# Reshaping a minibinder against a DUF1036 protein

The surface covered by this binder was a patch of beta strands and neighbouring loops on a DUF1036 domain-containing protein from Actinomycetes. The strands offered mostly aromatic and aliphatic side chains, while the loops mixed glycines, prolines and tyrosines with polar groups.

Target sequence: MELHFRNRYTSRVWVAIMFYSPDGCRDYGQWGTRGWWAIDPGGEAHVLNTSNRYAAFYAEAANGAVWTGPYGPMYVYQNAFDSCLNIGSTAARAVGTRLVDMNGYSRYYVNLTS

Starting minibinder, 73 residues: DLKELEEEVRSLLGKKARELFDRVLKKVKSPTYRAMIIEFIASMIEDARKKGKKPSKRVQKNVEDHLEWIEKN

Computed backbone of the complex, before any changes:
Amino acid sequence: MELHFRNRYTSRVWVAIMFYSPDGCRDYGQWGTRGWWAIDPGGEAHVLNTSNRYAAFYAEAANGAVWTGPYGPMYVYQNAFDSCLNIGSTAARAVGTRLVDMNGYSRYYVNLTS
Amino acid sequence: DLKELEEEVRSLLGKKARELFDRVLKKVKSPTYRAMIIEFIASMIEDARKKGKKPSKRVQKNVEDHLEWIEKN
């Protein structure tokens, strides 16, 4: 299954994801965190290939808009990162995430809109 | 199948984590969100599940922290 983000919003968006990572994050709950994909308005990014039905994301726009949800925490950093769900740092901030259920799709698209 | 996974996860958690697990699942009414929570916690304790043992204290604390976050948000 492929996870894609489309920026249907009016400002540049940065996307971070929470994803199943059994090999990379074995000792940290088997879920990974990765950011950032910068996506200009009208753009698209292919951010993940996974066999897991679920992923989650957080996104923020240049104009201050955010896309969040109740699941978390996910620890995000100012710069690009590739980490694990249960690894925290004083350099990170904790955010909520929005669930993605990709079941039944070979390619799943998240449309970031207002 | 999901019910079997839920019971397996519940059986492996210590007292505090189990109480949080049950409270969260009682509050979350969406079948999709319930399934994700069960599978998420199961993945966090997969090593313990494969060995048929309770998770380490560190892993159980991580499970508690995530369940507390979900409960508050």

The binder met this surface with its third and fourth helices. On helix 3, Met36 lay against target Tyr54 and Leu99, Phe40 met target Trp31 and Leu85, and Ser43 and Glu46 supplied hydrogen bonds. On helix 4, His66 and Trp69 engaged the target loop around Gly72.

Each variant was built from the best design so far, called the template, and compared with it. Every structure and outcome here is a computed prediction, not a laboratory measurement.

## T32R, S43I and E46M

Together, T32R, S43I and E46M were expected to weaken binding greatly. In the template, Ser43 hydrogen-bonded to the target's Gly29 backbone and Trp31, Glu46 bonded to target Tyr20 and Gln30, and Thr32 only grazed the surface.

The variant could not be placed reliably on the target, so its contacts were unknown. Replacing two polar partners with greasy side chains was a plausible cost, but no single mutation could be blamed.

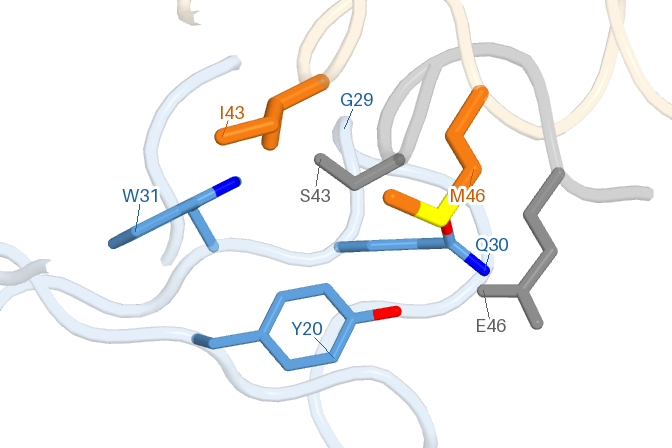
S43I and E46M beside target Tyr20, Gly29, Gln30 and Trp31, with old side chains gray, new ones orange and target residues blue. Throughout, dashed lines are the polar contacts of just the one model drawn; the discussion ignores those that don't recur across predictions.

## M36I, S43E and R58L

Given M36I, S43E and R58L, the binder was predicted to bind far worse. The mutations altered Met36's hydrophobic contact, put a longer, charged side chain at Ser43, and removed an arginine that brushed target Asp27 and Tyr28. Again no dependable complex emerged. Both variants so far had replaced Ser43, hinting that its small hydroxyl side chain mattered.

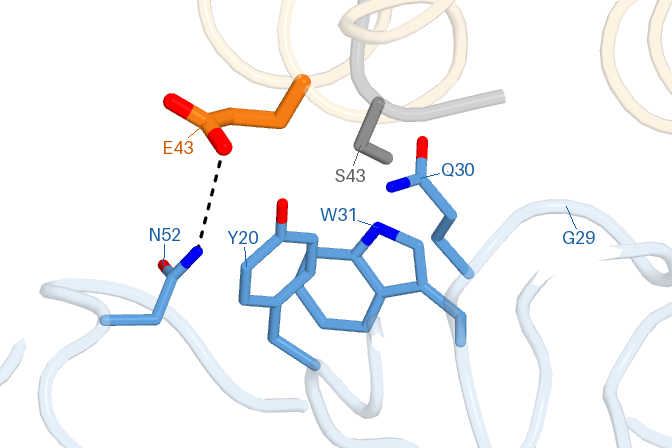
S43E with target Tyr20, Gly29, Gln30, Trp31 and Asn52.

## F40I and K50E

The F40I, K50E variant bound far better in the prediction. Where Phe40 had rested on target Trp31 and Leu85, Ile40 met Met18, Trp31 and Tyr71. Binder position 50 made no lasting contact as either lysine or glutamate.

The neighbours adjusted too. Met36 reached target Val100 and His66 gained target Tyr71 and Pro73, while Tyr33 and Ile37 let go of Tyr71 and Ser43 lost its bond to Trp31. A compact, branched side chain may have let the helices settle more comfortably, although the charge reversal could also have contributed. This variant became the template.

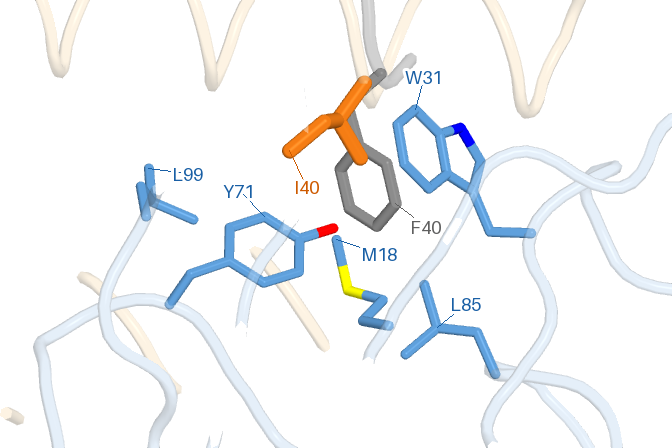
F40I among target Met18, Trp31, Tyr71, Leu85 and Leu99.

## M44F, E46A and W69P

M44F, E46A and W69P were expected to weaken binding severely. Met44 had leaned on target Gly29, Glu46 had bonded to target Tyr20 and Gln30, and Trp69 had covered target Gly72, Pro73 and the stretch from Ala94 to Gly96.

No trustworthy bound arrangement was found. Alanine cannot make glutamate's side-chain hydrogen bonds, and proline both removes a broad ring and tends to disrupt a helix, so several causes were possible.

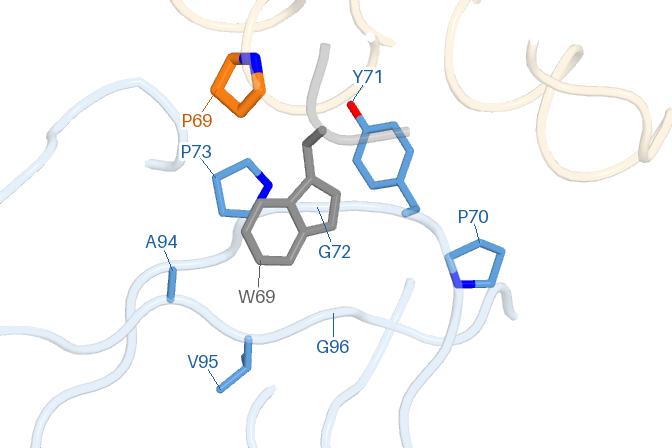
W69P beside target Pro70 to Pro73 and Ala94 to Gly96.

## E46M and D65Q

With E46M and D65Q, the binder was predicted to bind about as well as before. Met46 stayed against target Gln30 but gave up glutamate's hydrogen bonds. On helix 4, Asp65 had hardly reached target Pro73, whereas Gln65 rested on it and bonded to target Tyr75. A gain may have offset a loss, or both may have mattered little. The template was unchanged.

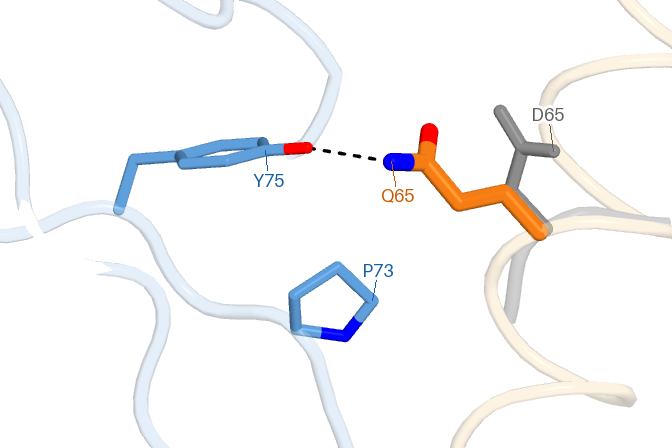
D65Q with target Pro73 and Tyr75.

## I40M and W69F

The I40M, W69F variant bound far worse, as modelled. Met40 kept target Trp31 but lost Met18 and Tyr71. Compared with tryptophan, Phe69 gained target Pro70 and Tyr71 and left Ala94 and Val95. Flexible methionine may have filled isoleucine's space poorly, but this pair alone could not separate the two mutations.

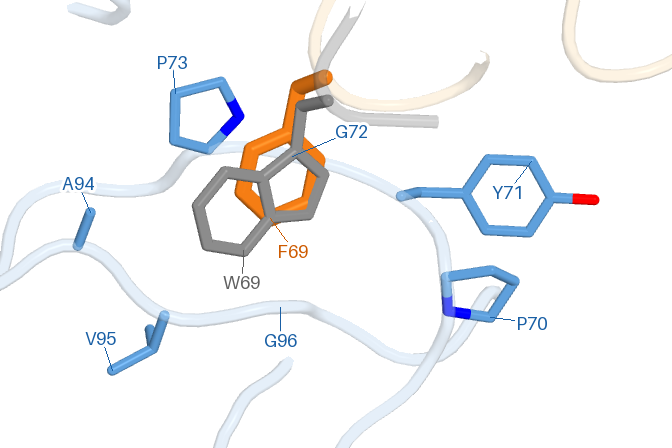
W69F against target Pro70 to Pro73 and Ala94 to Gly96.

## Y33E, I41L and W69F

Y33E, I41L and W69F were expected to improve binding. This time Phe69 spanned the target loop from Pro70 to Pro73 while retaining Val95 and Gly96. Glu33 kept tyrosine's contact with target Leu99 but not Pro70, and Leu41 lost isoleucine's faint touch on target Tyr71.

A flat ring suits a surface made of prolines and exposed glycine backbone, though the gain belonged to the three mutations as a set. The result also suggested that I40M had been the liability in the previous variant. All three mutations entered the template.

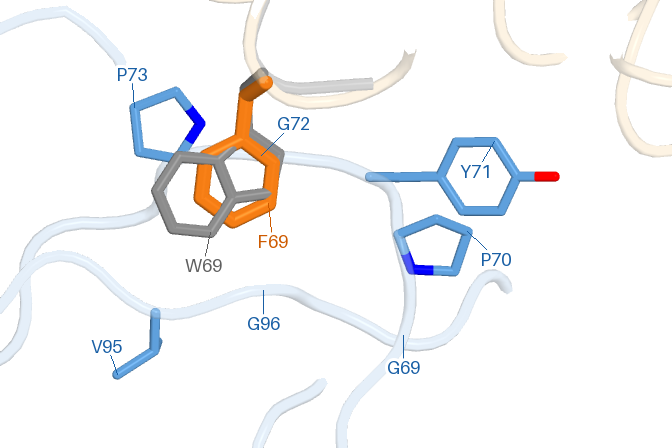
W69F with target Gly69 to Pro73, Val95 and Gly96.

## I40M and R58A

Given I40M and R58A, the binder was predicted to hold the target far less well. Met40 again kept target Trp31 and lost Met18, and Phe69 slipped off target Val95. Binder position 58 made only glancing contacts before and after. A second large drop involving I40M strengthened the inference that shape mattered at position 40, beyond simple hydrophobicity.

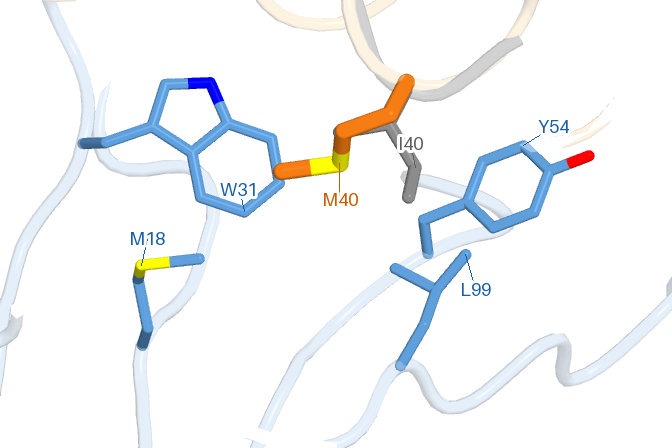
I40M near target Met18, Trp31, Tyr54 and Leu99, with the old binder laid onto the new pose.

## E46N and F69H

The E46N, F69H variant bound far worse in the model. The shorter Asn46 lost glutamate's hydrogen bond to target Gln30 and scarcely reached it. His69 stayed on the target loop and even bonded to the Pro70 backbone, but no longer covered Val95 or Gly96. Ile40 also lost target Met18. The new hydrogen bond apparently did not repay the lost packing.

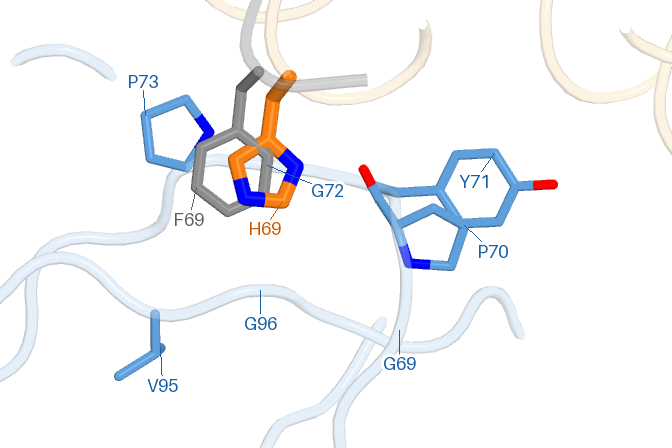
F69H with target Gly69 to Pro73, Val95 and Gly96.

## S43V and H66W

S43V and H66W were expected to weaken binding sharply. His66 had bridged two target loops, hydrogen-bonding to the Gly72 backbone and Asn86 while touching Pro73 and Leu85. Ser43 had made a backbone hydrogen bond with target Gln30.

The variant had no convincing position on the target. Tryptophan may have been too large to reproduce histidine's bridge, but this was also another loss of Ser43.

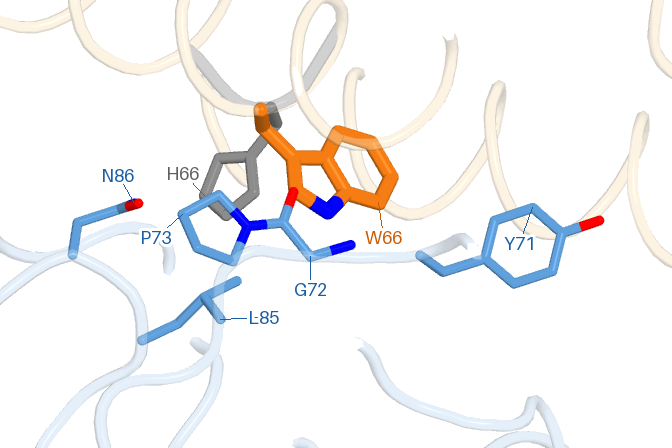
H66W near target Tyr71, Gly72, Pro73, Leu85 and Asn86, with the variant laid onto the earlier design's pose.

## E33K, M36I and E46D

With E33K, M36I and E46D, the binder was predicted to bind far worse. Lys33 lost the contact with target Leu99, and Ile36 kept target Tyr54 and Leu99 while trading Val100 for Tyr71. Asp46 still found hydrogen bonds, with target Tyr20 and Gln30.

Nearby, Ile40 left target Met18 and Trp31 for Tyr54, and Thr32 lost target Asp101. The mutations may therefore have disturbed the seating of helix 3 as a whole.

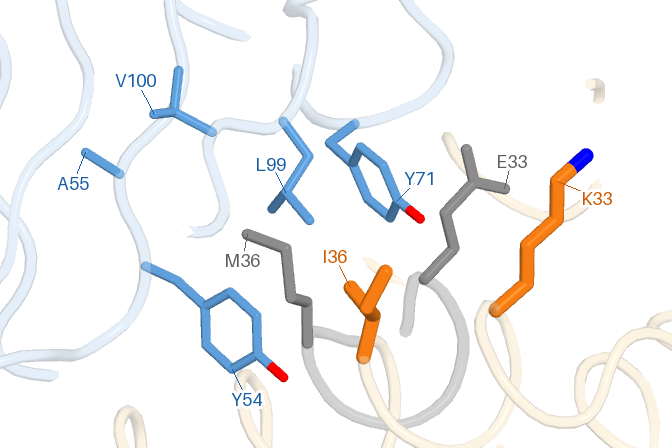
M36I and E33K with target Tyr54, Tyr71, Leu99 and Val100.

## I40Y and R58Y

The I40Y, R58Y variant bound far worse, by prediction. Tyr40 kept target Met18 and Trp31 and added Leu85, while Tyr58 settled on target Tyr28 and bonded to the Asn86 backbone. Against that, Ser43 lost its backbone bond with target Gln30 and Phe69 lost target Val95. The contacts did not readily explain so large a drop, though a bulky ring at position 40 may have strained the fit.

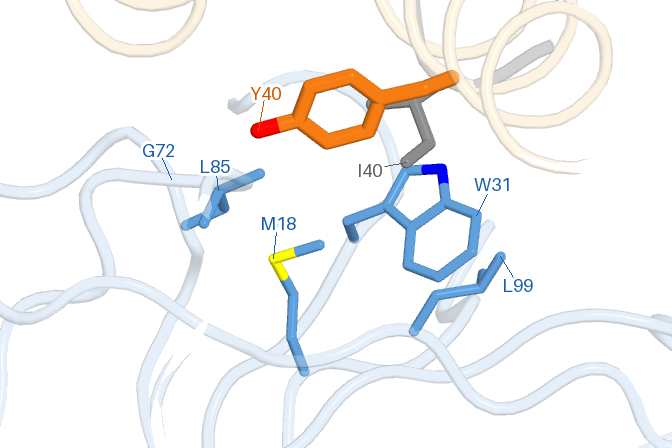
I40Y among target Met18, Trp31, Gly72, Leu85 and Leu99.

## M36F and E46M

M36F and E46M were expected to improve binding greatly. Met36 had touched target Tyr54, Leu99 and Val100. Phe36 gave up Val100 but added Met18, Trp31 and Tyr71, placing a rigid ring among the target's aromatics. Ile40 ceded target Met18 and stayed on Trp31, while Met46 lay against target Gln30 without a hydrogen bond.

Because E46M had earlier appeared in a neutral variant, Phe36 was the likelier source of the gain, although it was never tested alone. Both mutations joined the template.

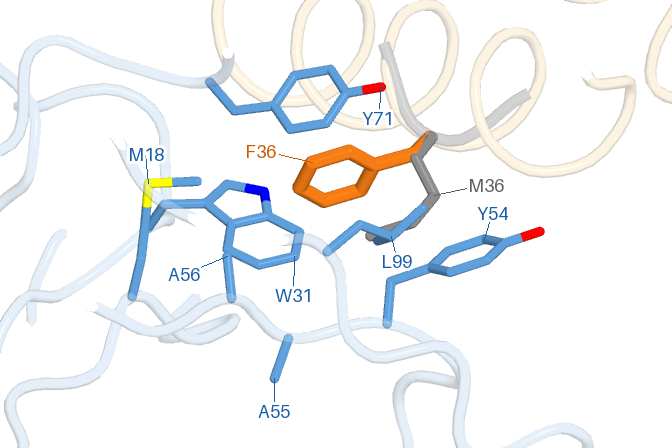
M36F among target Met18, Trp31, Tyr54, Tyr71 and Leu99.

## N62S and F69S

Given N62S and F69S, the binder was predicted to bind much more weakly. Ser62 preserved asparagine's contact with target Asn86 and added a hydrogen bond. Ser69 bonded to the target's Pro70 backbone but surrendered all of the ring's packing. As with histidine, a polar bond here seemed a poor substitute for broad coverage.

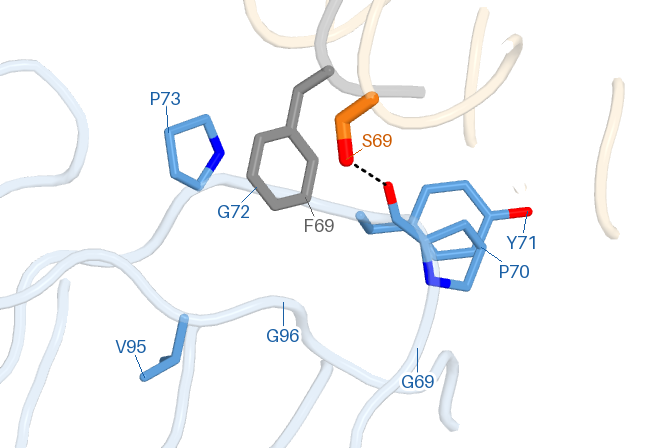
F69S with target Gly69 to Pro73, Val95 and Gly96.

## E39R and F69L

The E39R, F69L variant bound far worse, as computed. Glu39 had bonded to target Asn52 and rested on Tyr54, whereas Arg39 merely skimmed Tyr54. Leu69 kept target Pro70 to Gly72 but missed Pro73 and Gly96. Leucine may have lacked the ring's reach, and arginine may have been unwelcome near target Arg53.

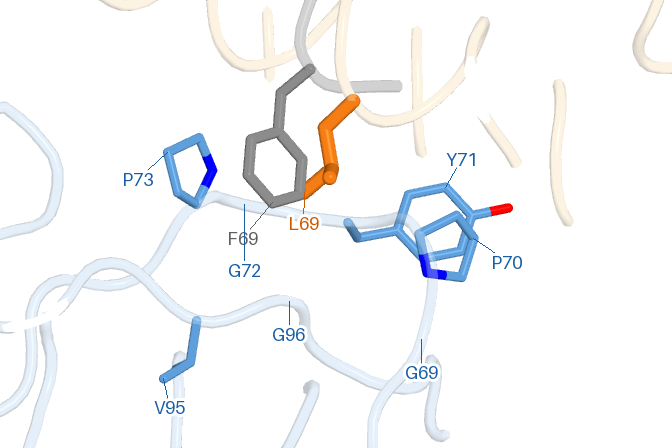
F69L with target Gly69 to Pro73, Val95 and Gly96.

## T32H and I37F

T32H and I37F were expected to weaken binding substantially. Thr32 had touched target Asp101, and His32 hydrogen-bonded to both Asp101 and Arg53. Phe37, however, lost isoleucine's hold on target Tyr71 and found no stable replacement. That loss may have mattered, but with contacts gained elsewhere on helix 3, the large drop remained unexplained.

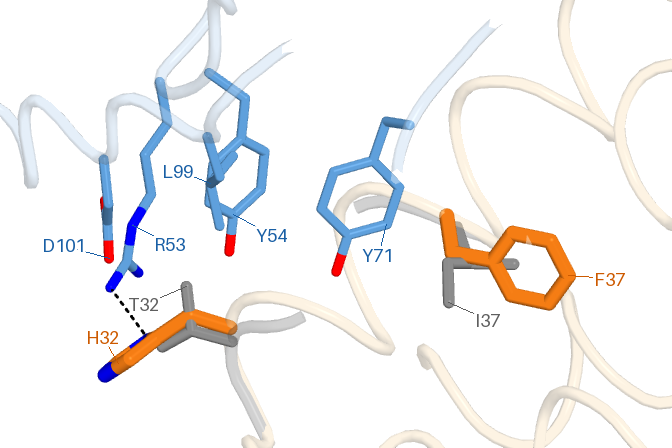
T32H and I37F with target Arg53, Tyr54, Tyr71, Leu99 and Asp101.

## The final design

The best design was the M36F, E46M variant, which also carried Y33E, F40I, I41L, K50E and W69F. It was predicted to bind far better than the starting binder, and its interface was modelled with confidence.

Final sequence: DLKELEEEVRSLLGKKARELFDRVLKKVKSPTERAFIIEILASMIMDAREKGKKPSKRVQKNVEDHLEFIEKN

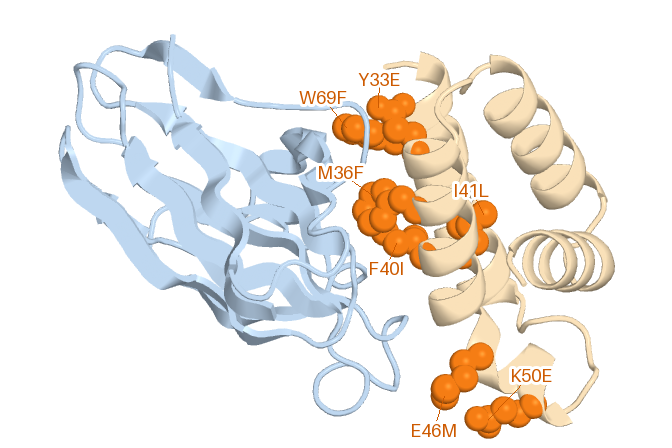
The whole final complex, with the target pale blue, the binder pale orange and side chains that differ from the start as orange spheres.

## What this target wants

Mutations always came in groups, so preferences at single positions are inferences. On helix 3, the predictions favored phenylalanine at binder position 36, among target Met18, Trp31, Tyr54, Tyr71 and Leu99, with a compact isoleucine beside it at 40. Ile37 on target Tyr71, Glu39 by target Asn52 and a small serine at 43 near target Trp31 completed that face. Position 46 accepted long side chains, glutamate or methionine, lying against target Gln30.

On helix 4, the predictions favored histidine at 66 to bridge target Gly72 and Asn86, and a hydrophobic aromatic ring at 69 to cover target Pro70 to Pro73 and Gly96.

They disfavored variants that replaced Ser43, put isoleucine at 36, put methionine or tyrosine at 40, enlarged His66, or made position 69 polar or nonaromatic. Above all, they favored keeping well-fitted hydrophobic packing over trading it for extra hydrogen bonds.